User: The target is a bacterial nuclear transport factor 2 family protein: MSDTTTDALREITEARAIEILKAKYFRLLDTKQWDAWRALFTDDFEGTYEGPHPDIQFSSADEMVAMNRKMLADASTVHHGHTPEIDLTGADTATGIWAMVDIVKLGDGFTGYGHYHDEYRKVNGEWKIAKTHLRRTVVEPGTPREA
The starting antibody Fv, with heavy (H:) and light (L:) chains each numbered sequentially, is: VH: QVQLQQSDAELVKPGASVKISCKASGYRDYGGRHHWAKQKPEQGLEWIGYIDMEDGDTKYNEKFKGKATLTADKSSSTAYMQLNSLTSEDSAVYFCKRGFPQHWGQGTTLTVSS VL: DIQMTQSPASLSVSVGETVTITCRASENIYLFVAWYQQKQGKSPQLLVYAGDFLKDGVPSRFSGSGSGTQYSLKINSLQSEDFGSYYCQHALFFTFTFGGGTRLEIK

The predicted pose of the binder on its target:
Amino acid sequence: MSDTTTDALREITEARAIEILKAKYFRLLDTKQWDAWRALFTDDFEGTYEGPHPDIQFSSADEMVAMNRKMLADASTVHHGHTPEIDLTGADTATGIWAMVDIVKLGDGFTGYGHYHDEYRKVNGEWKIAKTHLRRTVVEPGTPREA
Amino acid sequence: QVQLQQSDAELVKPGASVKISCKASGYRDYGGRHHWAKQKPEQGLEWIGYIDMEDGDTKYNEKFKGKATLTADKSSSTAYMQLNSLTSEDSAVYFCKRGFPQHWGQGTTLTVSS
Amino acid sequence: DIQMTQSPASLSVSVGETVTITCRASENIYLFVAWYQQKQGKSPQLLVYAGDFLKDGVPSRFSGSGSGTQYSLKINSLQSEDFGSYYCQHALFFTFTFGGGTRLEIK
């Protein structure tokens, strides 16, 4: 009974920590806090953006940060994730699938819909993003910027 | 390492169909879309379309709708492009590729000759 | 569909010169541009993506620039291995289009 209760508490606590990690991912990206955003990723991070554009593979977090910093410098963005499917695959490993929407106001911009497929690793007691795959399945052209 | 191996060159008669294959090895989980492009001799590249290896979704350049049909066999990691009702205008090198960083097949030369 | 107009169609230049190749899109493509190099008889190879990001391993003498509908690839201090064909490609809103290409010949 105590082992079952301890396992349930761990699952809830770790899932909540991963939810906070991903919430920081969205907020720090949208507020362009690049150093803090970089810190959310493991040193061996790799990522993929799959969208209406050619797929973009990042072999490091530094590469992903550099591209986002450049592309979004003059953009307003909103990134939201929802209804995660979080699976604790080991003591220090987990996965997450997040429904998502992003609004990227770069010129006319776009609204994208799809899923993040993330892998997480706990490093020195702290969850970090080890892999991300953003798969946009629906993209709508944005509206002209107003005010 | 991802490698894309395309099928051998084809010599076919007008009106025939041909099916070109593109087998991936060393697959990485960074996008499931295989793109196809056409390049006529001494000419530029034209995008034909893609097939998503994960769910079979396809998208075509309007110019190639009805000419090209994209299919995939996920179990063998092989994408296929069938070209129908061949004419001399279909004589070209055809490339498959995967996303970024790019991985291009070696090309398949198609010659349509009477 | 978005059209890409690439110029010039060909260039004959000497080693050490600087070359600029341009692409104009029929509508705003928001930095969703890639540049490829293709050697005779070979598959295309990515040089630049997302407007101005060099692919790892590409020499720093290559650079991309542009915004809106106008994009450029610049090659500083041309080397003999830089000859071949160059293509821009845009991809936005499910449309994937190559420019017509530029043949770069070394004098």
């Amino acid at each position: 009974m105590s082992d079952t209760t301890t396992d349930a508490l761990r699952e809830i606590t770790e899932a909540r920590a991963i939810e906070i990690l991903k919430a920081k991912y969205f907020r720090l990206l949208d507020t362009k806090q690049w150093d803090a955003w970089r810190a959310l990723f493991t040193d061996d991070f790799e990522g993929t953006y799959e969208g209406p554009h050619p797929d973009i593979q990042f072999s490091s977090a530094d590469e992903m940060v550099a591209m986002n910093r450049k592309m979004l410098a003059d953009a307003s963005t909103v990134h939201h994730g929802h209804t995660p499917e979080i699976d604790l695959t080991g003591a220090d490993t987990a996965t997450g699938i997040w429904a998502m929407v992003d609004i990227v106001k770069l010129g006319d911009g776009f609204t994208g819909y799809g899923h993040y497929h993330d892998e997480y690793r706990k490093v020195n007691g702290e969850w970090k993003i080890a892999k991300t795959h953003l798969r946009r399945t629906v993209v709508e052209p944005g509206t002209p910027r107003e005010a | 390492q991802v490698q894309l191996q395309q099928s051998d060159a084809e010599l076919v008669k007008p009106g025939a169909s041909v099916k070109i294959s593109c087998k991936a090895s060393g697959y990485r989980d960074y996008g499931g879309r295989h793109h196809w492009a056409k390049q006529k001799p001494e000419q530029g590249l034209e995008w034909i379309g893609y097939i998503d290896m994960e769910d079979g979704d396809t998208k075509y350049n309007e110019k190639f709708k009805g000419k090209a049909t994209l299919t995939a066999d996920k179990s063998s990691s092989t994408a296929y492009m069938q070209l129908n009702s061949l004419t001399s205008e279909d004589s070209a090198v055809y490339f498959c590729k995967r996303g970024f960083p790019q991985h291009w097949g070696q090309g398949t030369t198609l010659t349509v000759s009477s | 569909d978005i059209q890409m107009t690439q110029s010039p169609a060909s260039l004959s230049v000497s080693v050490g010169e600087t070359v600029t190749i341009t692409c104009r899109a029929s509508e705003n493509i928001y930095l969703f541009v890639a540049w490829y190099q293709q050697k005779q008889g070979k598959s295309p190879q990515l040089l630049v993506y997302a407007g101005d990001f060099l692919k790892d391993g590409v020499p720093s003498r290559f650079s991309g620039s542009g915004s809106g509908t106008q994009y450029s690839l610049k090659i500083n201090s041309l080397q003999s291995e830089d000859f071949g064909s160059y293509y821009c490609q845009h991809a936005l809103f499910f449309t994937f289009t190559f420019g017509g290409g530029t043949r770069l010949e070394i004098k």

All structures and effects here come from computer prediction, with nothing measured in a lab.

What do H:Gly32→Leu and H:Arg33→Lys do in CDR-H1?

Expert: Predicted affinity increases, and this mutant becomes the template. The glycine only grazed the target, whereas leucine rests against its Thr48, Glu50, Asp55 and Gln57. Lysine keeps arginine's salt bridges to target Glu50 and Asp55, and trades a hydrogen bond with Gly51 for one with Asp55. Filling space while keeping the charge probably helps, though neither change is tested alone.

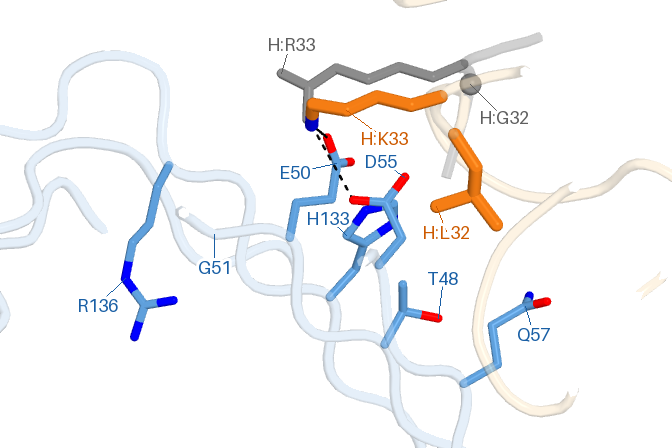
H:Gly32→Leu and H:Arg33→Lys near target Thr48, Glu50, Asp55 and Gln57, with old side chains gray, new ones orange and target residues blue. Dashes in these pictures mark polar contacts in a single prediction; the text counts only contacts that most of the models share.

User: What about L:Phe93→Ala in CDR-L3?

Expert: It is predicted to bind more weakly. The backbone hydrogen bond to target Pro52 survives, but alanine loses the ring's contact with that proline, suggesting that this nonpolar contact matters.

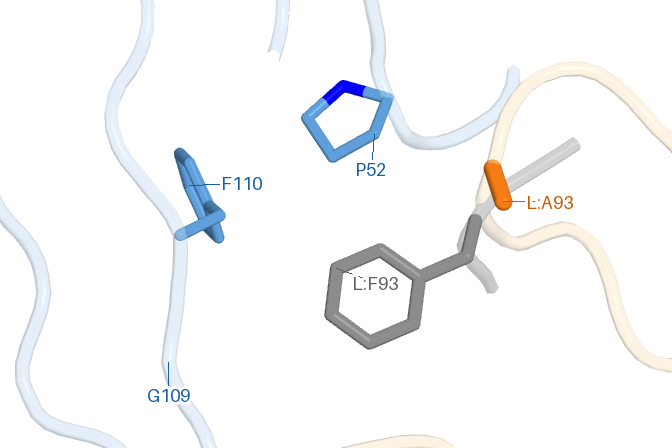
L:Phe93→Ala beside target Pro52.

User: And L:Tyr30→Met in CDR-L1 with L:Phe93→Asp?

Expert: The pair comes out behind in the prediction. Methionine keeps tyrosine's contact with target Leu106 but exchanges Gly107 for Phe110. Aspartate, like alanine, holds target Pro52 only through the backbone. H:Leu32 also loses touch with target Glu50, so the cost is hard to assign.

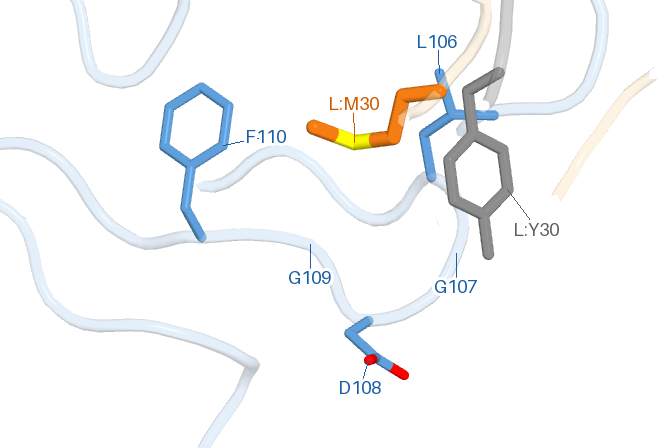
L:Tyr30→Met with target Leu106, Gly107 and Phe110.

User: How does H:Gly99→Asn in CDR-H3 fare alongside L:Tyr30→Val?

Expert: Predicted affinity decreases sharply. In the template, the glycine brushes target Asp55 and the tyrosine lies against Leu106 and Gly107. The mutant cannot be placed reliably on the target, so there are no new contacts to explain the drop.

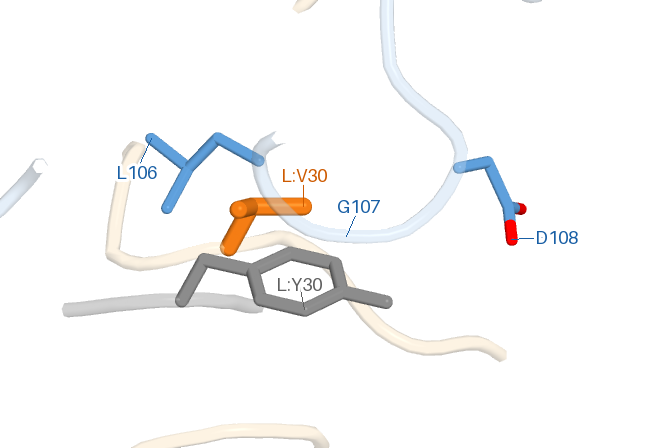
L:Tyr30→Val with target Leu106, Gly107 and Asp108.

User: What happens with L:Asp52→Phe in CDR-L2?

Expert: The mutant is predicted to bind more weakly. Phenylalanine leans on target Lys70 but cannot replace aspartate's salt bridge to it. That charge pairing seems to outweigh a new hydrogen bond from L:Tyr30 to the backbone of target Asp108.

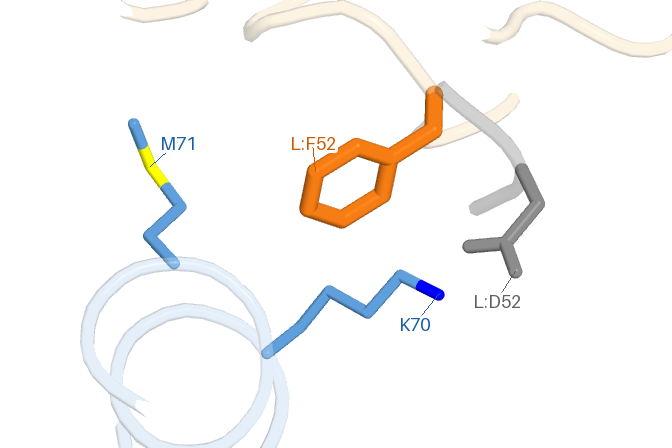
L:Asp52→Phe near target Lys70 and Met71.

User: Suppose CDR-L3 takes L:Leu92→Lys and L:Phe93→Leu?

Expert: Predicted affinity is essentially unchanged, so the template stays. Both positions give up their contacts with target Pro52. Instead, the lysine forms a salt bridge with target Asp108 and the new leucine reaches Pro141. These and other gains may offset the losses.

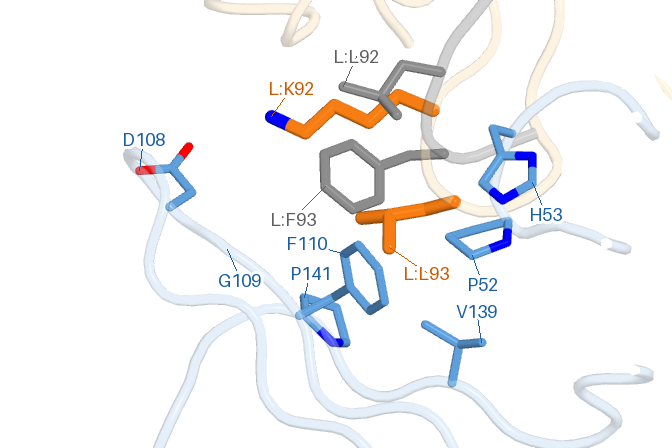
L:Leu92→Lys and L:Phe93→Leu near target Pro52, Asp108 and Pro141.

User: What of H:Leu32→Gly together with H:Asp52→Glu in CDR-H2?

Expert: This mutant falls behind in the prediction. Glycine gives up leucine's broad contact. Glutamate loses aspartate's salt bridge to target Arg135 while staying near the like-charged Glu50. The binder also shifts, and H:Lys33 lets go of target Asp55. Either change could be responsible.

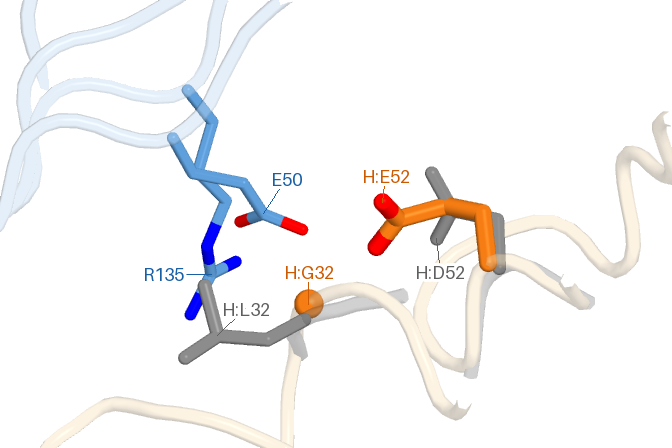
H:Leu32→Gly and H:Asp52→Glu near target Glu50 and Arg135, with the old binder laid onto the new pose.

User: Does H:Tyr30→Ser in CDR-H1 matter?

Expert: The prediction stays about level, and the template is kept. This tyrosine has no consistent target contact here, and serine only skims target His133, so little appears to be lost or gained.

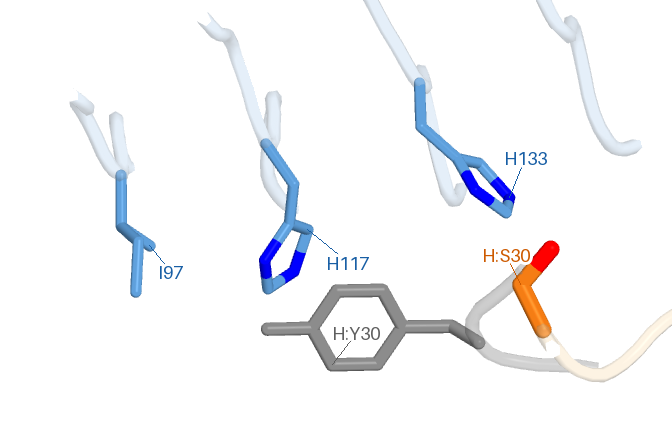
H:Tyr30→Ser near target His117 and His133.

User: How about H:Pro101→Asn in CDR-H3 with L:Phe32→Trp in CDR-L1?

Expert: The mutant is predicted to bind more tightly and becomes the template. Proline simply rested on target Gln57, while asparagine hydrogen-bonds to that residue's backbone and to Glu63. Phenylalanine touched target His53, and the larger tryptophan also covers Pro54, Ile56, Met67 and Met71, a largely nonpolar patch suited to a broad ring. Both changes plausibly contribute, although H:Phe100 loses its backbone bond to target Gln57.

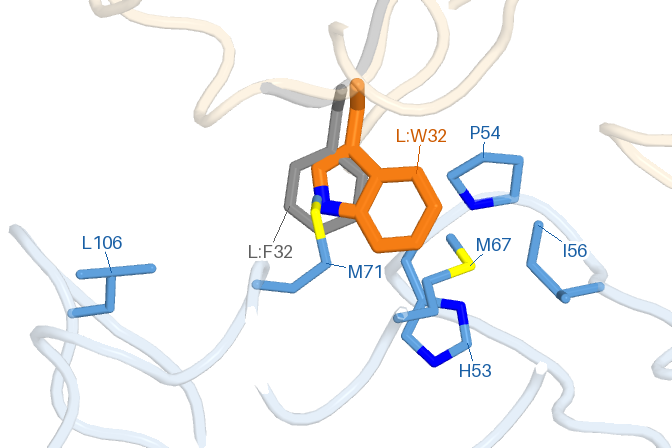
L:Phe32→Trp among target His53, Pro54, Ile56, Met67 and Met71.

User: What do H:Asn101→Lys and L:Asp52→Trp do?

Expert: Predicted affinity decreases. Lysine keeps the bond to target Gln57 and turns the Glu63 hydrogen bond into a salt bridge. Tryptophan touches target Lys70 but forfeits the salt bridge there. That loss is a likely cause, given the earlier phenylalanine result, and the lysine's own effect remains unknown.

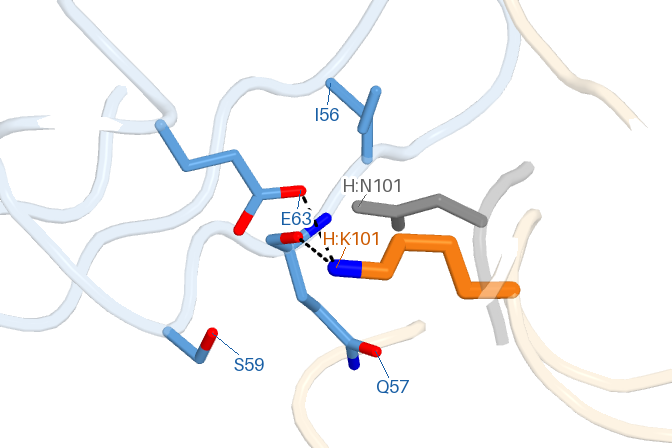
H:Asn101→Lys near target Gln57 and Glu63.

User: And L:Tyr30→Leu by itself?

Expert: It comes out behind in the prediction. Leucine still touches target Leu106 but misses Gly107, perhaps because it lacks the ring's reach. Elsewhere, L:Ala50 loses target Met71 and L:Leu92 loses His53, while H:Arg28 gains a salt bridge to target Glu119.

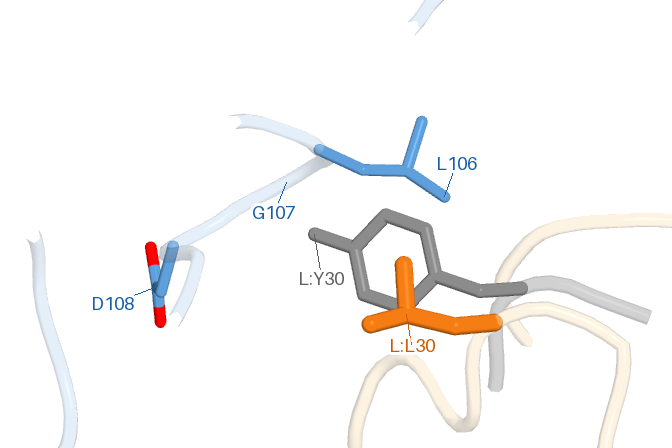
L:Tyr30→Leu beside target Leu106 and Gly107.

User: What about H:Glu54→Asp in CDR-H2 with L:Leu31→Tyr in CDR-L1?

Expert: Weaker binding is predicted. Aspartate adds a salt bridge to target Arg135, which glutamate merely touched, and tyrosine meets target Lys70 and Met71 as leucine did. L:Ala50 loses target Met71, but the contacts do not clearly explain the decline.

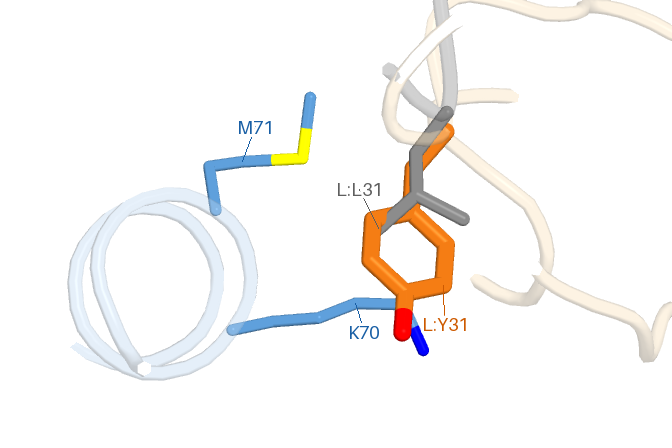
L:Leu31→Tyr beside target Lys70 and Met71.

User: What does H:Gly99→Ala do?

Expert: It comes out ahead in the prediction and becomes the template. Where glycine hardly reached target Asp55, alanine sits against Ile56 and Gln57. H:Asp29 and H:Gln102 also gain hydrogen bonds to target Gln57. A methyl group probably fills a small gap. The larger, polar asparagine may not have fitted, though it came with another change.

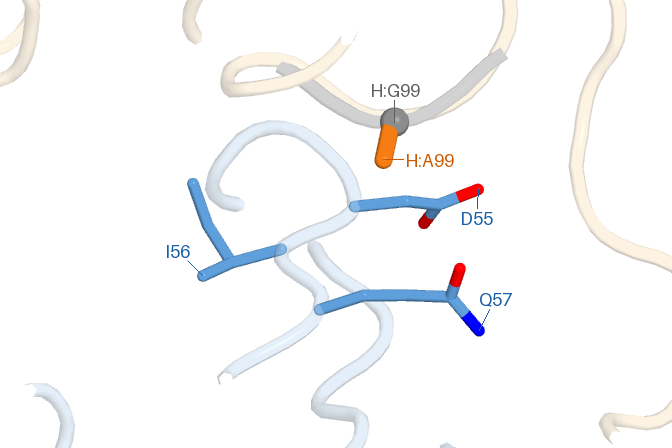
H:Gly99→Ala near target Asp55, Ile56 and Gln57.

User: How does L:Tyr30→Leu fare on this template?

Expert: Predicted affinity holds roughly steady, and tyrosine stays. Leucine again keeps target Leu106 and loses Gly107, and some contacts elsewhere drop away. They do not explain the different outcome, so tyrosine's advantage seems to depend on context.

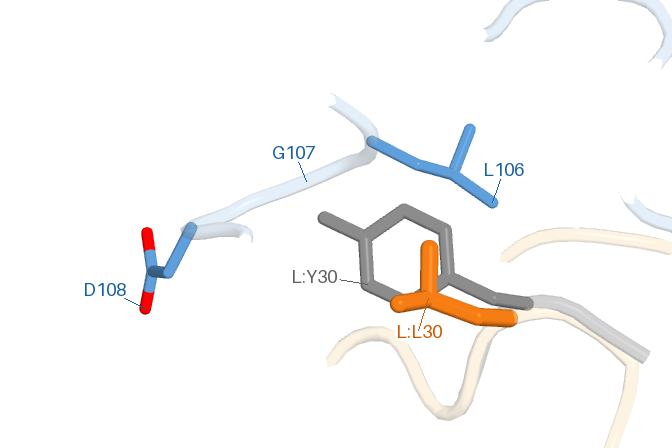
L:Tyr30→Leu with target Leu106, Gly107 and Asp108.

User: And H:Asp55→Tyr in CDR-H2 with L:Phe93→Ile?

Expert: The mutant is predicted to bind more weakly. Tyrosine lies against target Arg135 without aspartate's salt bridge, and H:Glu54 loses touch with that arginine. Isoleucine preserves both the backbone bond and the side-chain contact with target Pro52. The lost charge pair is therefore the likelier cause, though it is not isolated.

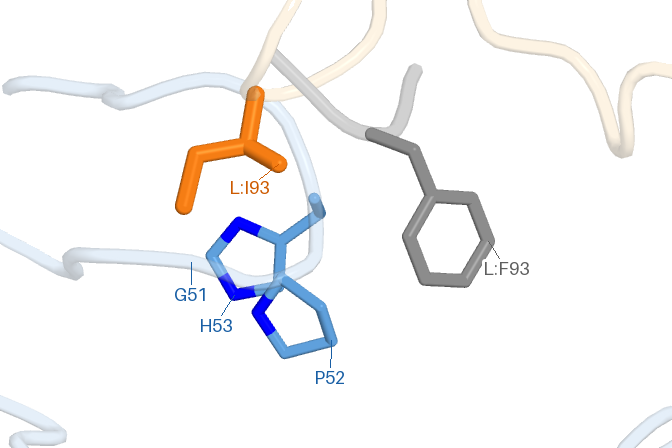
L:Phe93→Ile near target Gly51, Pro52 and His53, with the old binder laid onto the new pose.

User: Which design is best overall, and what does this target want?

Expert: The best carries H:Gly32→Leu, H:Arg33→Lys, H:Gly99→Ala, H:Pro101→Asn and L:Phe32→Trp. It comes out far ahead of the start in the prediction, with a confidently modelled interface.

Its sequence is: VH: QVQLQQSDAELVKPGASVKISCKASGYRDYGLKHHWAKQKPEQGLEWIGYIDMEDGDTKYNEKFKGKATLTADKSSSTAYMQLNSLTSEDSAVYFCKRAFNQHWGQGTTLTVSS VL: DIQMTQSPASLSVSVGETVTITCRASENIYLWVAWYQQKQGKSPQLLVYAGDFLKDGVPSRFSGSGSGTQYSLKINSLQSEDFGSYYCQHALFFTFTFGGGTRLEIK

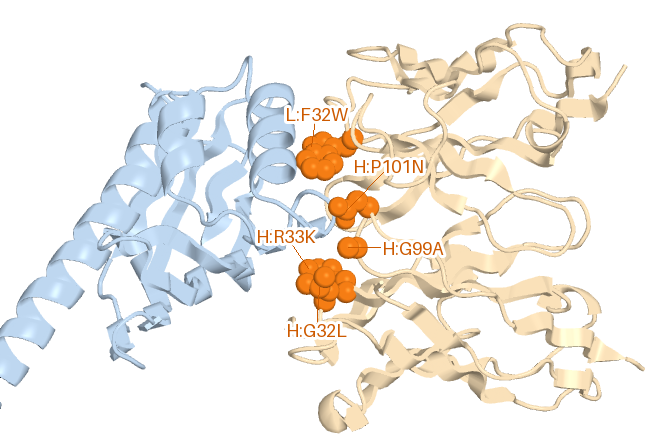
The whole final complex, with the target pale blue, the binder pale orange and side chains that differ from the start as orange spheres.

The predictions favor close coverage of the target's stretch from Glu50 to Gln57. That means leucine at H:32, a positive side chain at H:33 for target Glu50 and Asp55, and a small alanine at H:99 against Ile56. They also favor asparagine at H:101, bonding to target Gln57 and Glu63, and a broad aromatic at L:32 reaching target Met67 and Met71. Of these, only the alanine is tested alone.

Around that core, they favor aspartate at L:52 for target Lys70 and, less certainly, at H:52 and H:55 for Arg135. A sizeable nonpolar side chain suits L:93 beside target Pro52, and tyrosine is the safer choice at L:30, while H:30 tolerates serine.

The changes to avoid are replacing those salt-bridging aspartates with aromatic rings, trimming L:93 to alanine, and pairing asparagine at H:99 with valine at L:30. A new salt bridge is no guarantee of higher predicted affinity.